# Side-chain changes in an antibody Fv against a phage tail assembly chaperone-like protein

The target is a phage tail assembly chaperone-like domain-containing protein from an Alphaproteobacteria bacterium.

Target sequence: MIMENFYIGQDLGLNYAPEAAVWCNCNNAVLQKTNEGHWIISASVIDTADAAKDARIRRNALLSASDWTQLPNAPLSAEEKARWEQYRQHLRDIPKQSGFPTAIDWQEP

Starting Fv, numbered sequentially along each chain: VH: QVQLVQSGAEVKKPGSSVKVSCKASGGNFIKSTISWVRQAPGQGLEWMGGILTVLGTANYAQKFQGRVTITADESTSTAYMELSSLRSEDTAVYYCARFDLIDSPFALDVWGKGTTVTVSS VL: QSVLTQPPSVSAAPGQKVTISCSGSSSYNIGYFASWYQQLPGTAPKLLIYDNNKRPSGIPDRFSGSKSGTSATLGITGLQTGDEADYYCGTPDVSNPRIMVFGGGTKLTVL

Backbone model:
């Protein structure tokens, strides 16, 4: 049996096959009806908002855990301090990533 | 290798205080948090508090706020936990454990062997 | 008592697999930075899993961690009699990550 090739943003027309609904359930997506009566595969808005909240909590905790690296008396070389500052800037910029919040590049310090 | 070596067993009377030491060797004492975790007989793990050694700032579980004091001495790489106004229910094994700020975020990756404190009249 | 709920006990035969769950209360979400600890009888706890699914050096890959929704899970495959221990989950507090909380613990019996 050949599986249909479904994707986010796909216009299914006025009716959709049950396989499209199954695909949405497995791929964090929903079916939305347009004003013209068409069914569109869309990313789940609720799951995206929850993912964004979770990502910001993790990011904020990682920033908090690294605050000590920014102190003048931290036992770090100038090169080590610069690497920590770059990492912390990467953390601050996570919400700006094109894949945020579903595909995040976290990087390590 | 990082090791945490704790002071020996204590027997105390109710109303007194106990101070347990935790000496770190082979590691980044200043780049860590030293936590204190206790375990009463037959019971689970209970986080009491921890100290960010580079700043000397401590955080405490609400249950112990006002009775526990956690300090660190960088020159000897030693953390201390002092518990005052002891009661019989404070009878437990007291562990120190390291929260490494670099490699194992938000996890206690090195543990001391524990210090038994018995509170009895 | 604990804000993190674990089953009090689990059992399985040698060679089998087992999972141990850890979930927060109705208002508390675990899984941001879940850690797992093994406590063999008469010994100090030992870190098995950090950051939800990472193993420290020296921990065999038959120990695994995962996150499912608002809960964390420890998986152990190829059970050995030496795995008989108490297992604890831990996580930092969401509002102050310098504060740690532990689950109530799970006794694993290998029959």
């Amino acid at each position: 049996m050949i599986m249909e090739n479904f994707y986010i943003g796909q216009d299914l027309g006025l009716n959709y096959a049950p396989e499209a609904a199954v695909w949405c359930n497995c791929n964090n997506a929903v079916l939305q009806k347009t004003n013209e009566g068409h069914w569109i595969i869309s990313a789940s808005v609720i799951d995206t908002a929850d993912a964004a909240k979770d990502a910001r909590i993790r990011r904020n905790a990682l920033l908090s855990a690294s605050d000590w690296t920014q102190l003048p008396n931290a036992p770090l070389s100038a090169e080590e301090k610069a690497r920590w500052e770059q990492y912390r800037q990467h953390l601050r910029d996570i919400p700006k990533q094109s894949g945020f919040p579903t595909a995040i590049d976290w990087q390590e310090p | 290798q990082v090791q945490l070596v704790q002071s020996g067993a204590e027997v105390k009377k109710p109303g007194s205080s106990v101070k347990v030491s935790c000496k770190a060797s082979g590691g980044n004492f200043i780049k860590s948090t030293i936590s204190w975790v206790r375990q009463a007989p037959g019971q689970g793990l209970e986080w009491m508090g921890g100290i960010l050694t580079v700043l000397g700032t401590a955080n405490y579980a609400q249950k112990f706020q006002g009775r526990v004091t956690i300090t660190a001495d960088e020159s000897t790489s030693t953390a201390y936990m002092e518990l005052s106004s002891l009661r019989s229910e404070d009878t437990a094994v007291y562990y120190c454990a390291r929260f490494d700020l670099i490699d194992s975020p938000f996890a206690l990756d090195v543990w001391g062997k524990g210090t038994t404190v018995t509170v009895s009249s | 008592q604990s804000v993190l709920t674990q089953p009090p006990s689990v059992s399985a035969a040698p060679g089998q697999k087992v999972t141990i769950s850890c979930s927060g209360s109705s208002s508390y979400n675990i899984g941001y930075f879940a850690s797992w600890y093994q406590q063999l009888p008469g010994t100090a706890p030992k870190l098995l899993i950090y950051d939800n699914n990472k193993r420290p050096s020296g921990i065999p890959d038959r120990f695994s961690g995962s996150k499912s929704g608002t809960s964390a899970t420890l998986g152990i495959t190829g059970l050995q009699t030496g795995d008989e221990a108490d297992y604890y989950c831990g996580t930092p507090d969401v509002s102050n990550p310098r504060i740690m909380v532990f689950g109530g613990g799970t006794k694993l019996t290998v029959l």

All structures and binding effects described here are computed predictions, not measurements.

## VH I30R/VH I102V/VL Y32V

The variant VH I30R/VH I102V/VL Y32V is predicted to bind better than the starting design and becomes the parent, the design on which further changes are made. In CDR-L1, VL V32 gives up the tyrosine's hydrogen bond to target D54, but keeps the packing on D54 and I57 and the backbone hydrogen bond to R58, against which it now also packs. VH R30 (CDR-H1) still rests on target P75, VH V102 (CDR-H3) only grazes target W84, and VL K54 loses its salt bridge to target E108. The compact valine may fit the target helix better, although no single change can be credited.

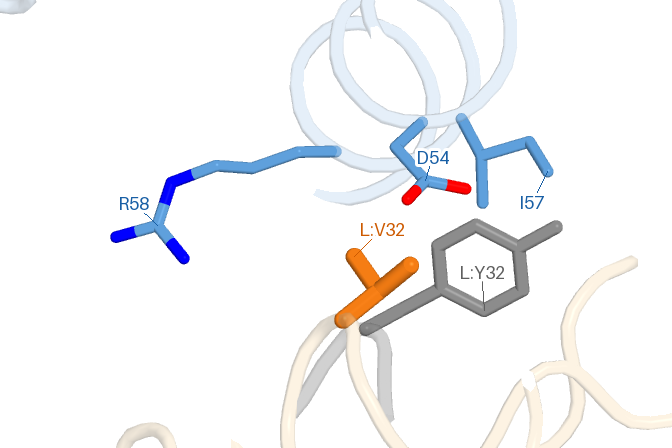
VL Y32V beside target D54, I57 and R58, with the old binder overlaid on the new pose, the old side chain in gray, the new one in orange and target residues in blue. Only one of the repeated predictions is pictured each time, with dashes for its possible hydrogen bonds; the text goes by what most predictions agree on, which may be fewer bonds.

## VL F33R

VL F33R, in CDR-L1, ranks far worse than the parent. The phenylalanine packs against target R58 and A61, whereas the arginine variant cannot be placed reliably on the target. Repulsion from R58 is a plausible cause, though there are no dependable contacts to confirm it. The parent is retained.

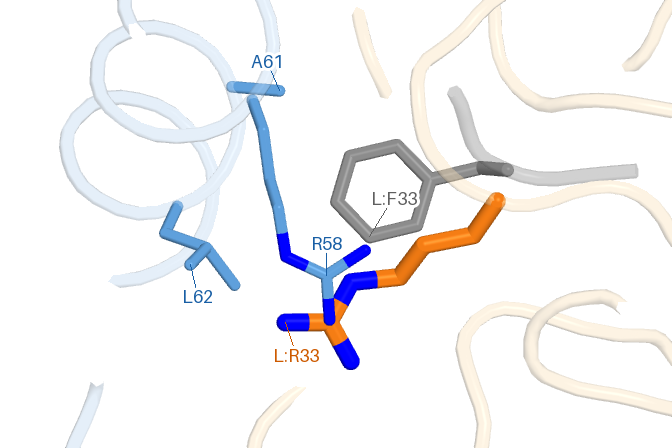
VL F33R near target R58, A61 and L62, with the variant overlaid on the parent's pose.

## VL F33A

At the same position, VL F33A is predicted to be harmless but no better, and is not kept. Alanine only brushes target R58 and the binder shifts: VL V32 packs on target A61 instead of R58, VH V102 reaches target W68, and VH V54 leaves target P75. The ring therefore seems dispensable, suggesting that arginine's penalty comes from its charge or length.

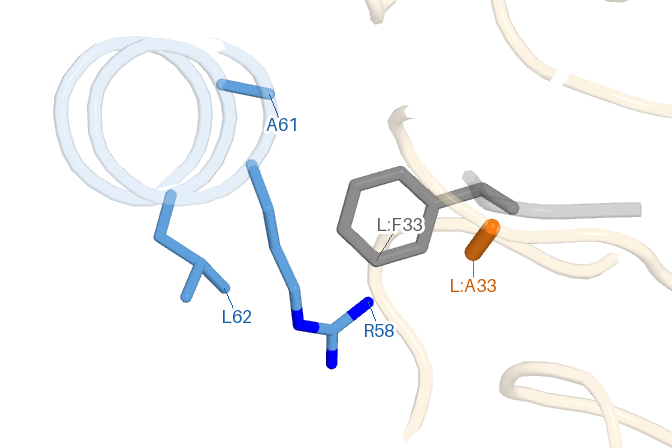
VL F33A with target R58, A61 and L62.

## VL V94I

VL V94I, in CDR-L3, leaves predicted binding about the same. The extra carbon turns a marginal contact with target I57 into packing between two aliphatic side chains, apparently too small a gain to matter. Valine stays.

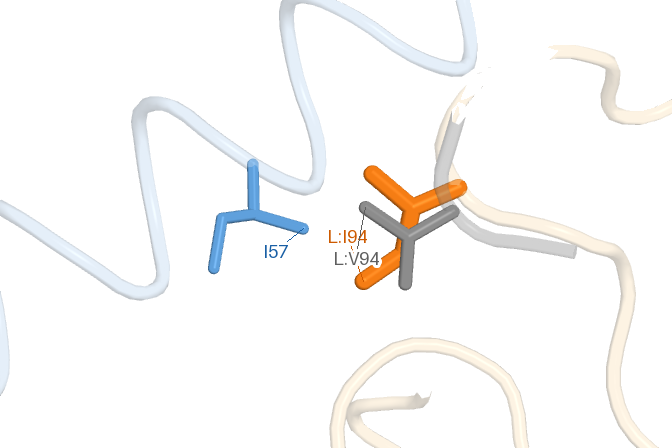
VL V94I with target I57.

## VH V54L

The predicted effect of VH V54L, in CDR-H2, is neutral. Leucine keeps valine's contact with target P75 and adds W68, which VH V102 also reaches as the pose shifts. Meanwhile, VH K31 loses a salt bridge to target E80 and VL P97 leaves target S64. These gains and losses may cancel, and the parent is unchanged.

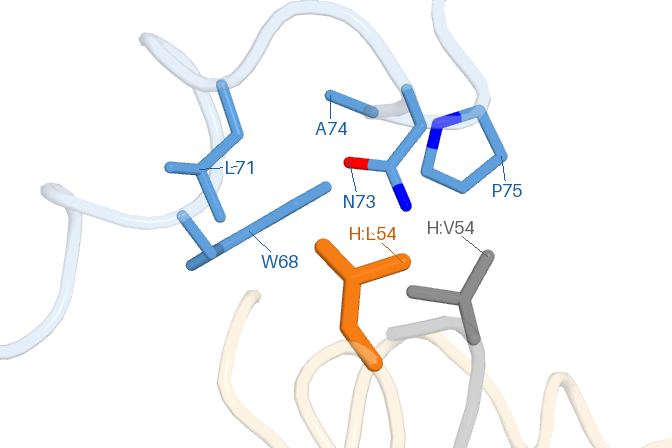
VH V54L with target W68, L71, N73, A74 and P75.

## VL N29I

VL N29I, in CDR-L1, ranks level with the parent and is not adopted. Asparagine hydrogen-bonds to target D54, whereas isoleucine cannot and makes only a glancing contact with I57. VH F106 also loses its packing on target L62. Neither interaction appears essential.

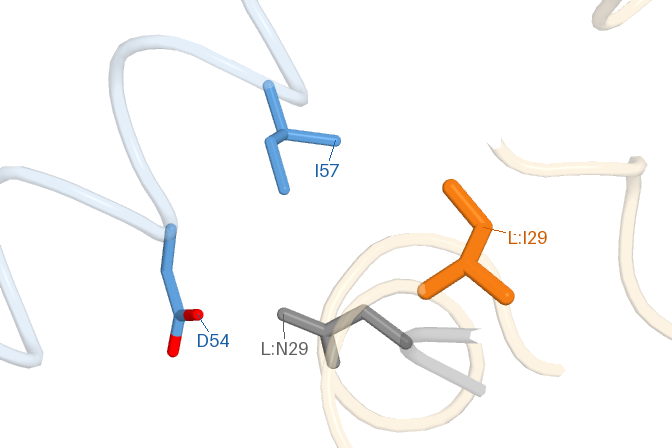
VL N29I with target D54 and I57.

## VL D51E

VL D51E, in CDR-L2, is predicted to be harmful. Aspartate forms a salt bridge with target R58, but glutamate finds no stable partner on the target, and the backbone hydrogen bond from VL V32 to R58 also disappears. Because the charge is the same, the extra methylene probably misplaces the carboxylate. The parent keeps its aspartate.

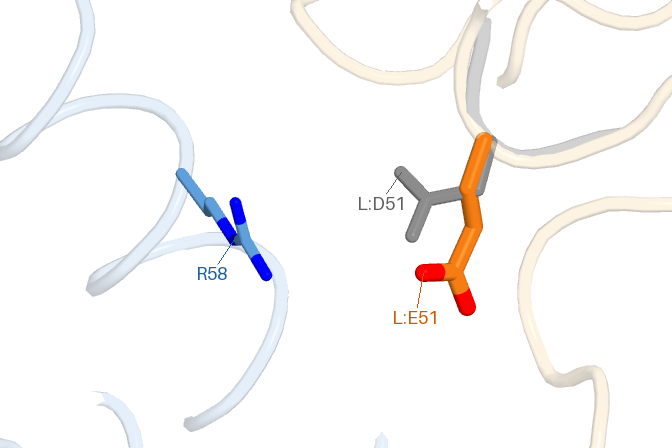
VL D51E with target R58.

## VH T53P/VL V32Y/VL V94S

The combination VH T53P/VL V32Y/VL V94S is predicted to bind worse and is dropped. In a shifted pose, the restored VL Y32 packs only on target I57, without valine's contacts to D54 and R58. VL S94 loses a faint contact with I57. VH position 53 (CDR-H2) has no lasting target contact as either residue, although proline could reshape its loop. A looser hold on the target helix may explain the result, but the three effects cannot be separated.

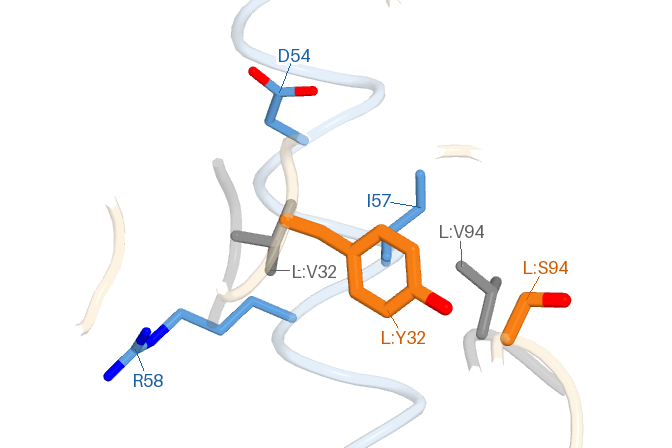
VL V32Y/VL V94S with target D54, I57 and R58.

## VH L55N

VH L55N, in CDR-H2, is predicted to be helpful and gives the new parent. Asparagine packs on target L71 as leucine did, so the differences lie elsewhere. Neighbouring VH V54 exchanges its packing on target P75 for a backbone hydrogen bond to N73, and VH V102 gains contact with target W68. The small polar residue may let CDR-H2 settle more favorably against the target loop.

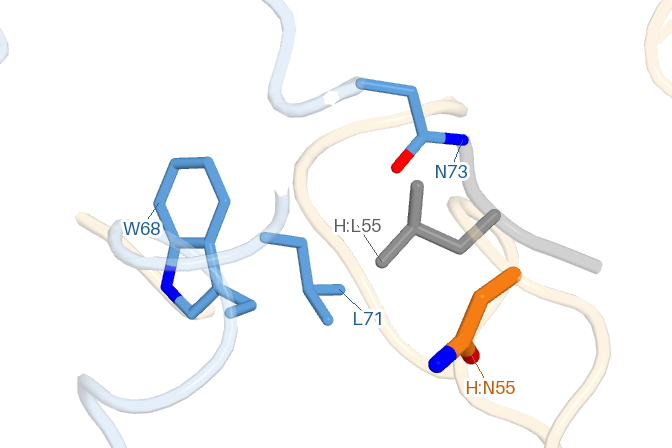
VH L55N with target W68, L71 and N73.

## VH N55L/VH L101G/VH V102Y

For VH N55L/VH L101G/VH V102Y, the predicted effect is negative, so the parent stands. In CDR-H3, both VH L101 and V102 pack on target W68. Glycine loses steady contact, while tyrosine instead hydrogen-bonds to target W84 and packs on W84 and P109.

The pose shifts, bringing VH V54 and L55 onto target W68, pairing VL K67 with target D54 and taking VH K31 off target P75. VH R30 moves its hydrogen bond from the backbone of target N73 to that of P75, and VH V54 loses its bond to N73. The new contacts seem not to make up for the old, and the return to leucine alone could explain some of the decline.

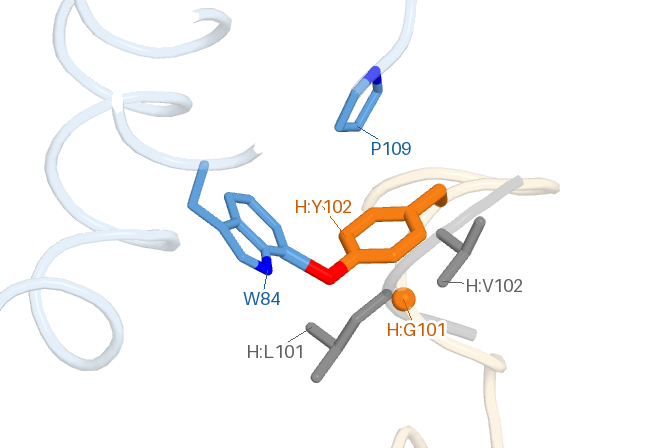
VH L101G/VH V102Y with target W84 and P109, the old binder overlaid on the new pose.

## VL R98D

VL R98D, in CDR-L3, is predicted to be harmless, with no gain, and is not carried forward. Both side chains merely skim target S64, so charge seems to matter little at this edge of the interface.

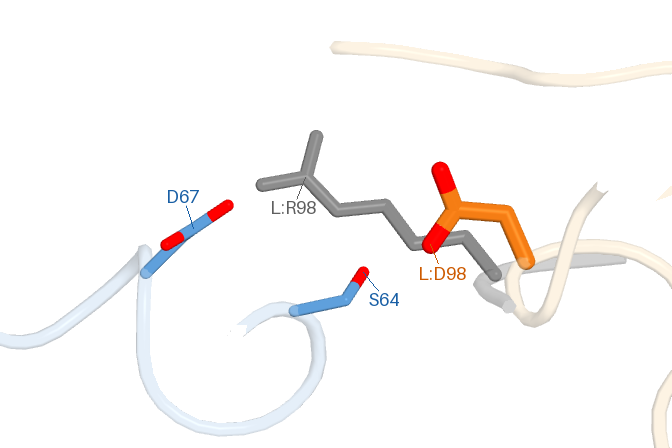
VL R98D with target S64 and D67.

## VH R30K/VH K31G/VL S26P

VH R30K/VH K31G/VL S26P ranks worse than the parent and is set aside. In CDR-H1, VH K30 still packs on target P75 but lacks arginine's hydrogen bond to the N73 backbone. VH G31 has no side chain to replace lysine's packing on target W68 and P75. VL position 26 (CDR-L1) makes no steady target contact before or after.

As the binder shifts, VH V54 trades its bond to target N73 for packing on W68 and P75. VH L101 and V102 both leave W68, with L101 moving to target A65. Weaker anchoring by CDR-H1 is a likely cause, but no change is isolated.

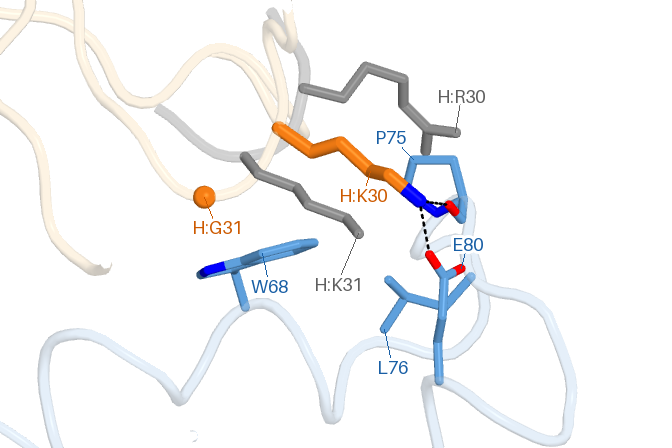
VH R30K/VH K31G with target W68, P75, L76 and E80, the old binder overlaid on the new pose.

## VH F106L

With VH F106L, in CDR-H3, predicted binding is essentially unchanged. Leucine covers target A61 and A65 as phenylalanine does, suggesting that this nonpolar patch does not require an aromatic ring. The parent keeps phenylalanine.

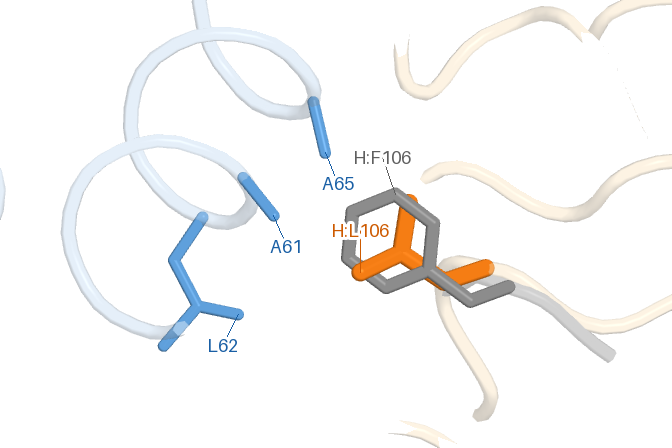
VH F106L with target A61, L62 and A65.

## VH K31T/VL S26A/VL K54Y

VH K31T/VL S26A/VL K54Y is predicted to bind far worse and is discarded. The shorter VH T31 retains target W68 but not P75, while VH R30 also leaves P75 and VH L52 leaves W68. In CDR-L2, VL K54 forms a salt bridge with target E108 in this parent, which uncharged tyrosine cannot replace. VL position 26 again lacks stable target contact. Either lysine change, or both, could account for the drop.

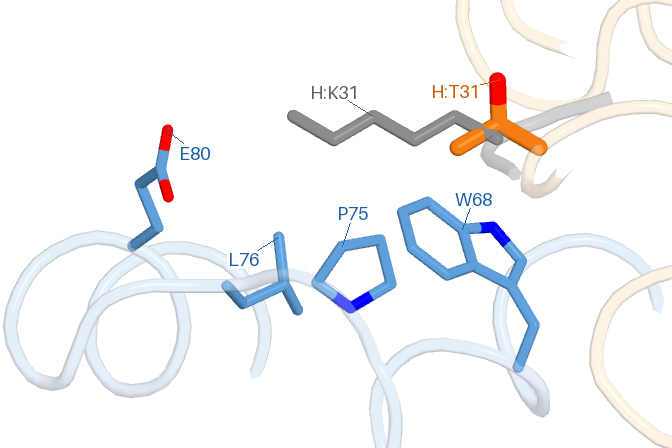
VH K31T with target W68, P75, L76 and E80.

## VH F99E

VH F99E, at the base of CDR-H3, is predicted to bind far better and becomes the parent. Neither residue is in steady contact with the target, so the contacts do not explain this large gain. An effect on loop shape or overall charge is possible but untested.

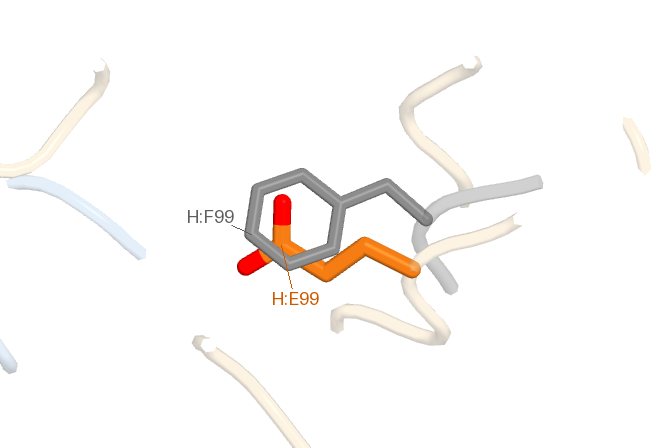
VH F99E, with no target residue close enough to be drawn.

## VH N55W

VH N55W is predicted to be harmful, and asparagine is retained. Tryptophan packs on target L71 as asparagine does, so the contacts offer no clear reason. Since leucine also ranks below asparagine, this CDR-H2 position may disfavor large hydrophobic side chains.

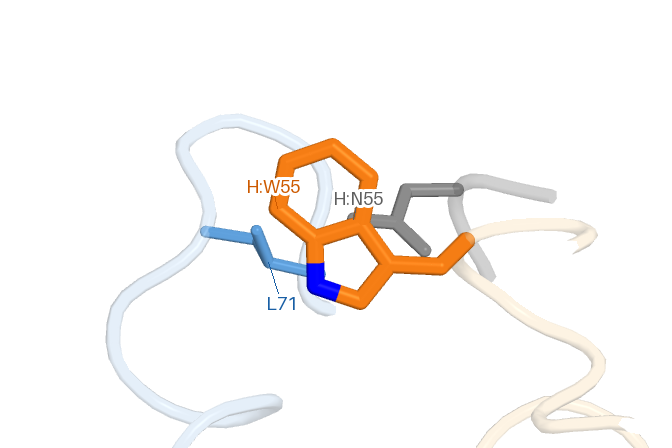
VH N55W with target L71.

## VH V54T

VH V54T ranks about the same as the parent and is not taken up. Threonine, similar in shape to valine, keeps the backbone hydrogen bond to target N73 and packs on W68 and L71 instead of N73. As with leucine, the packing changes with little predicted consequence.

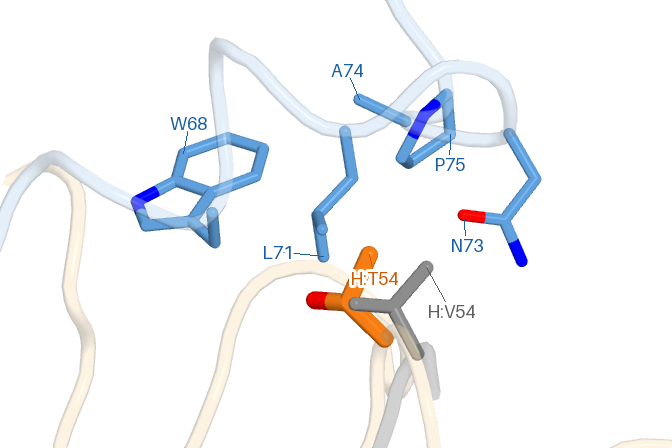
VH V54T with target W68, L71, N73, A74 and P75.

## Final design

The best design carries VH I30R/VH L55N/VH F99E/VH I102V/VL Y32V and is predicted to bind far better than the starting Fv.

Final sequence: VH: QVQLVQSGAEVKKPGSSVKVSCKASGGNFRKSTISWVRQAPGQGLEWMGGILTVNGTANYAQKFQGRVTITADESTSTAYMELSSLRSEDTAVYYCAREDLVDSPFALDVWGKGTTVTVSS VL: QSVLTQPPSVSAAPGQKVTISCSGSSSYNIGVFASWYQQLPGTAPKLLIYDNNKRPSGIPDRFSGSKSGTSATLGITGLQTGDEADYYCGTPDVSNPRIMVFGGGTKLTVL

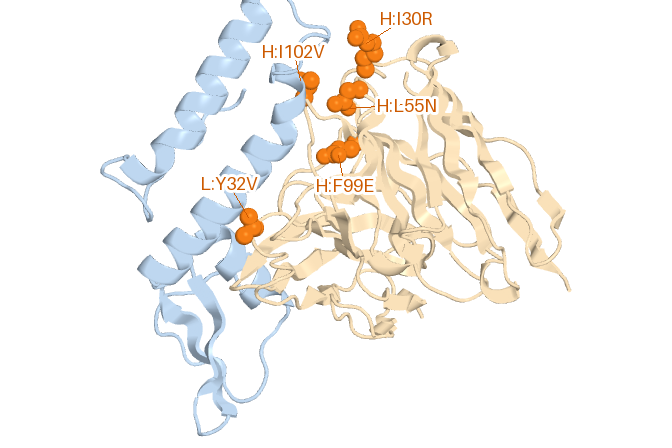
The final complex, with the target in pale blue, the binder in pale orange and side chains that differ from the start as orange spheres.

## What the predictions favor against this target

On the target helix bearing D54, I57 and R58, the predictions favor aspartate at VL 51 for the salt bridge to R58, with a neutral residue at VL 33. Valine appears to suit VL 32, although the evidence comes only from combined changes. Target A61 and A65 accept either phenylalanine or leucine at VH 106.

Around target W68 and the L71–P75 loop, the favored design has aliphatic residues at VH 52, 101 and 102, long basic side chains at VH 30 and 31, and asparagine at VH 55. VH R30 and V54 hydrogen-bond to target N73, and VL K54 pairs with target E108. Of these positions, only VH 54 and 55 are varied alone. Glutamate at VH 99 gives the largest predicted gain, without steady target contact.

The predictions argue against arginine at VL 33, glutamate at VL 51, leucine or tryptophan at VH 55 and, less certainly, shortening VH K31 or replacing VL K54. VH 54 and VL 29, 94 and 98 tolerate the single changes tried, with no predicted benefit.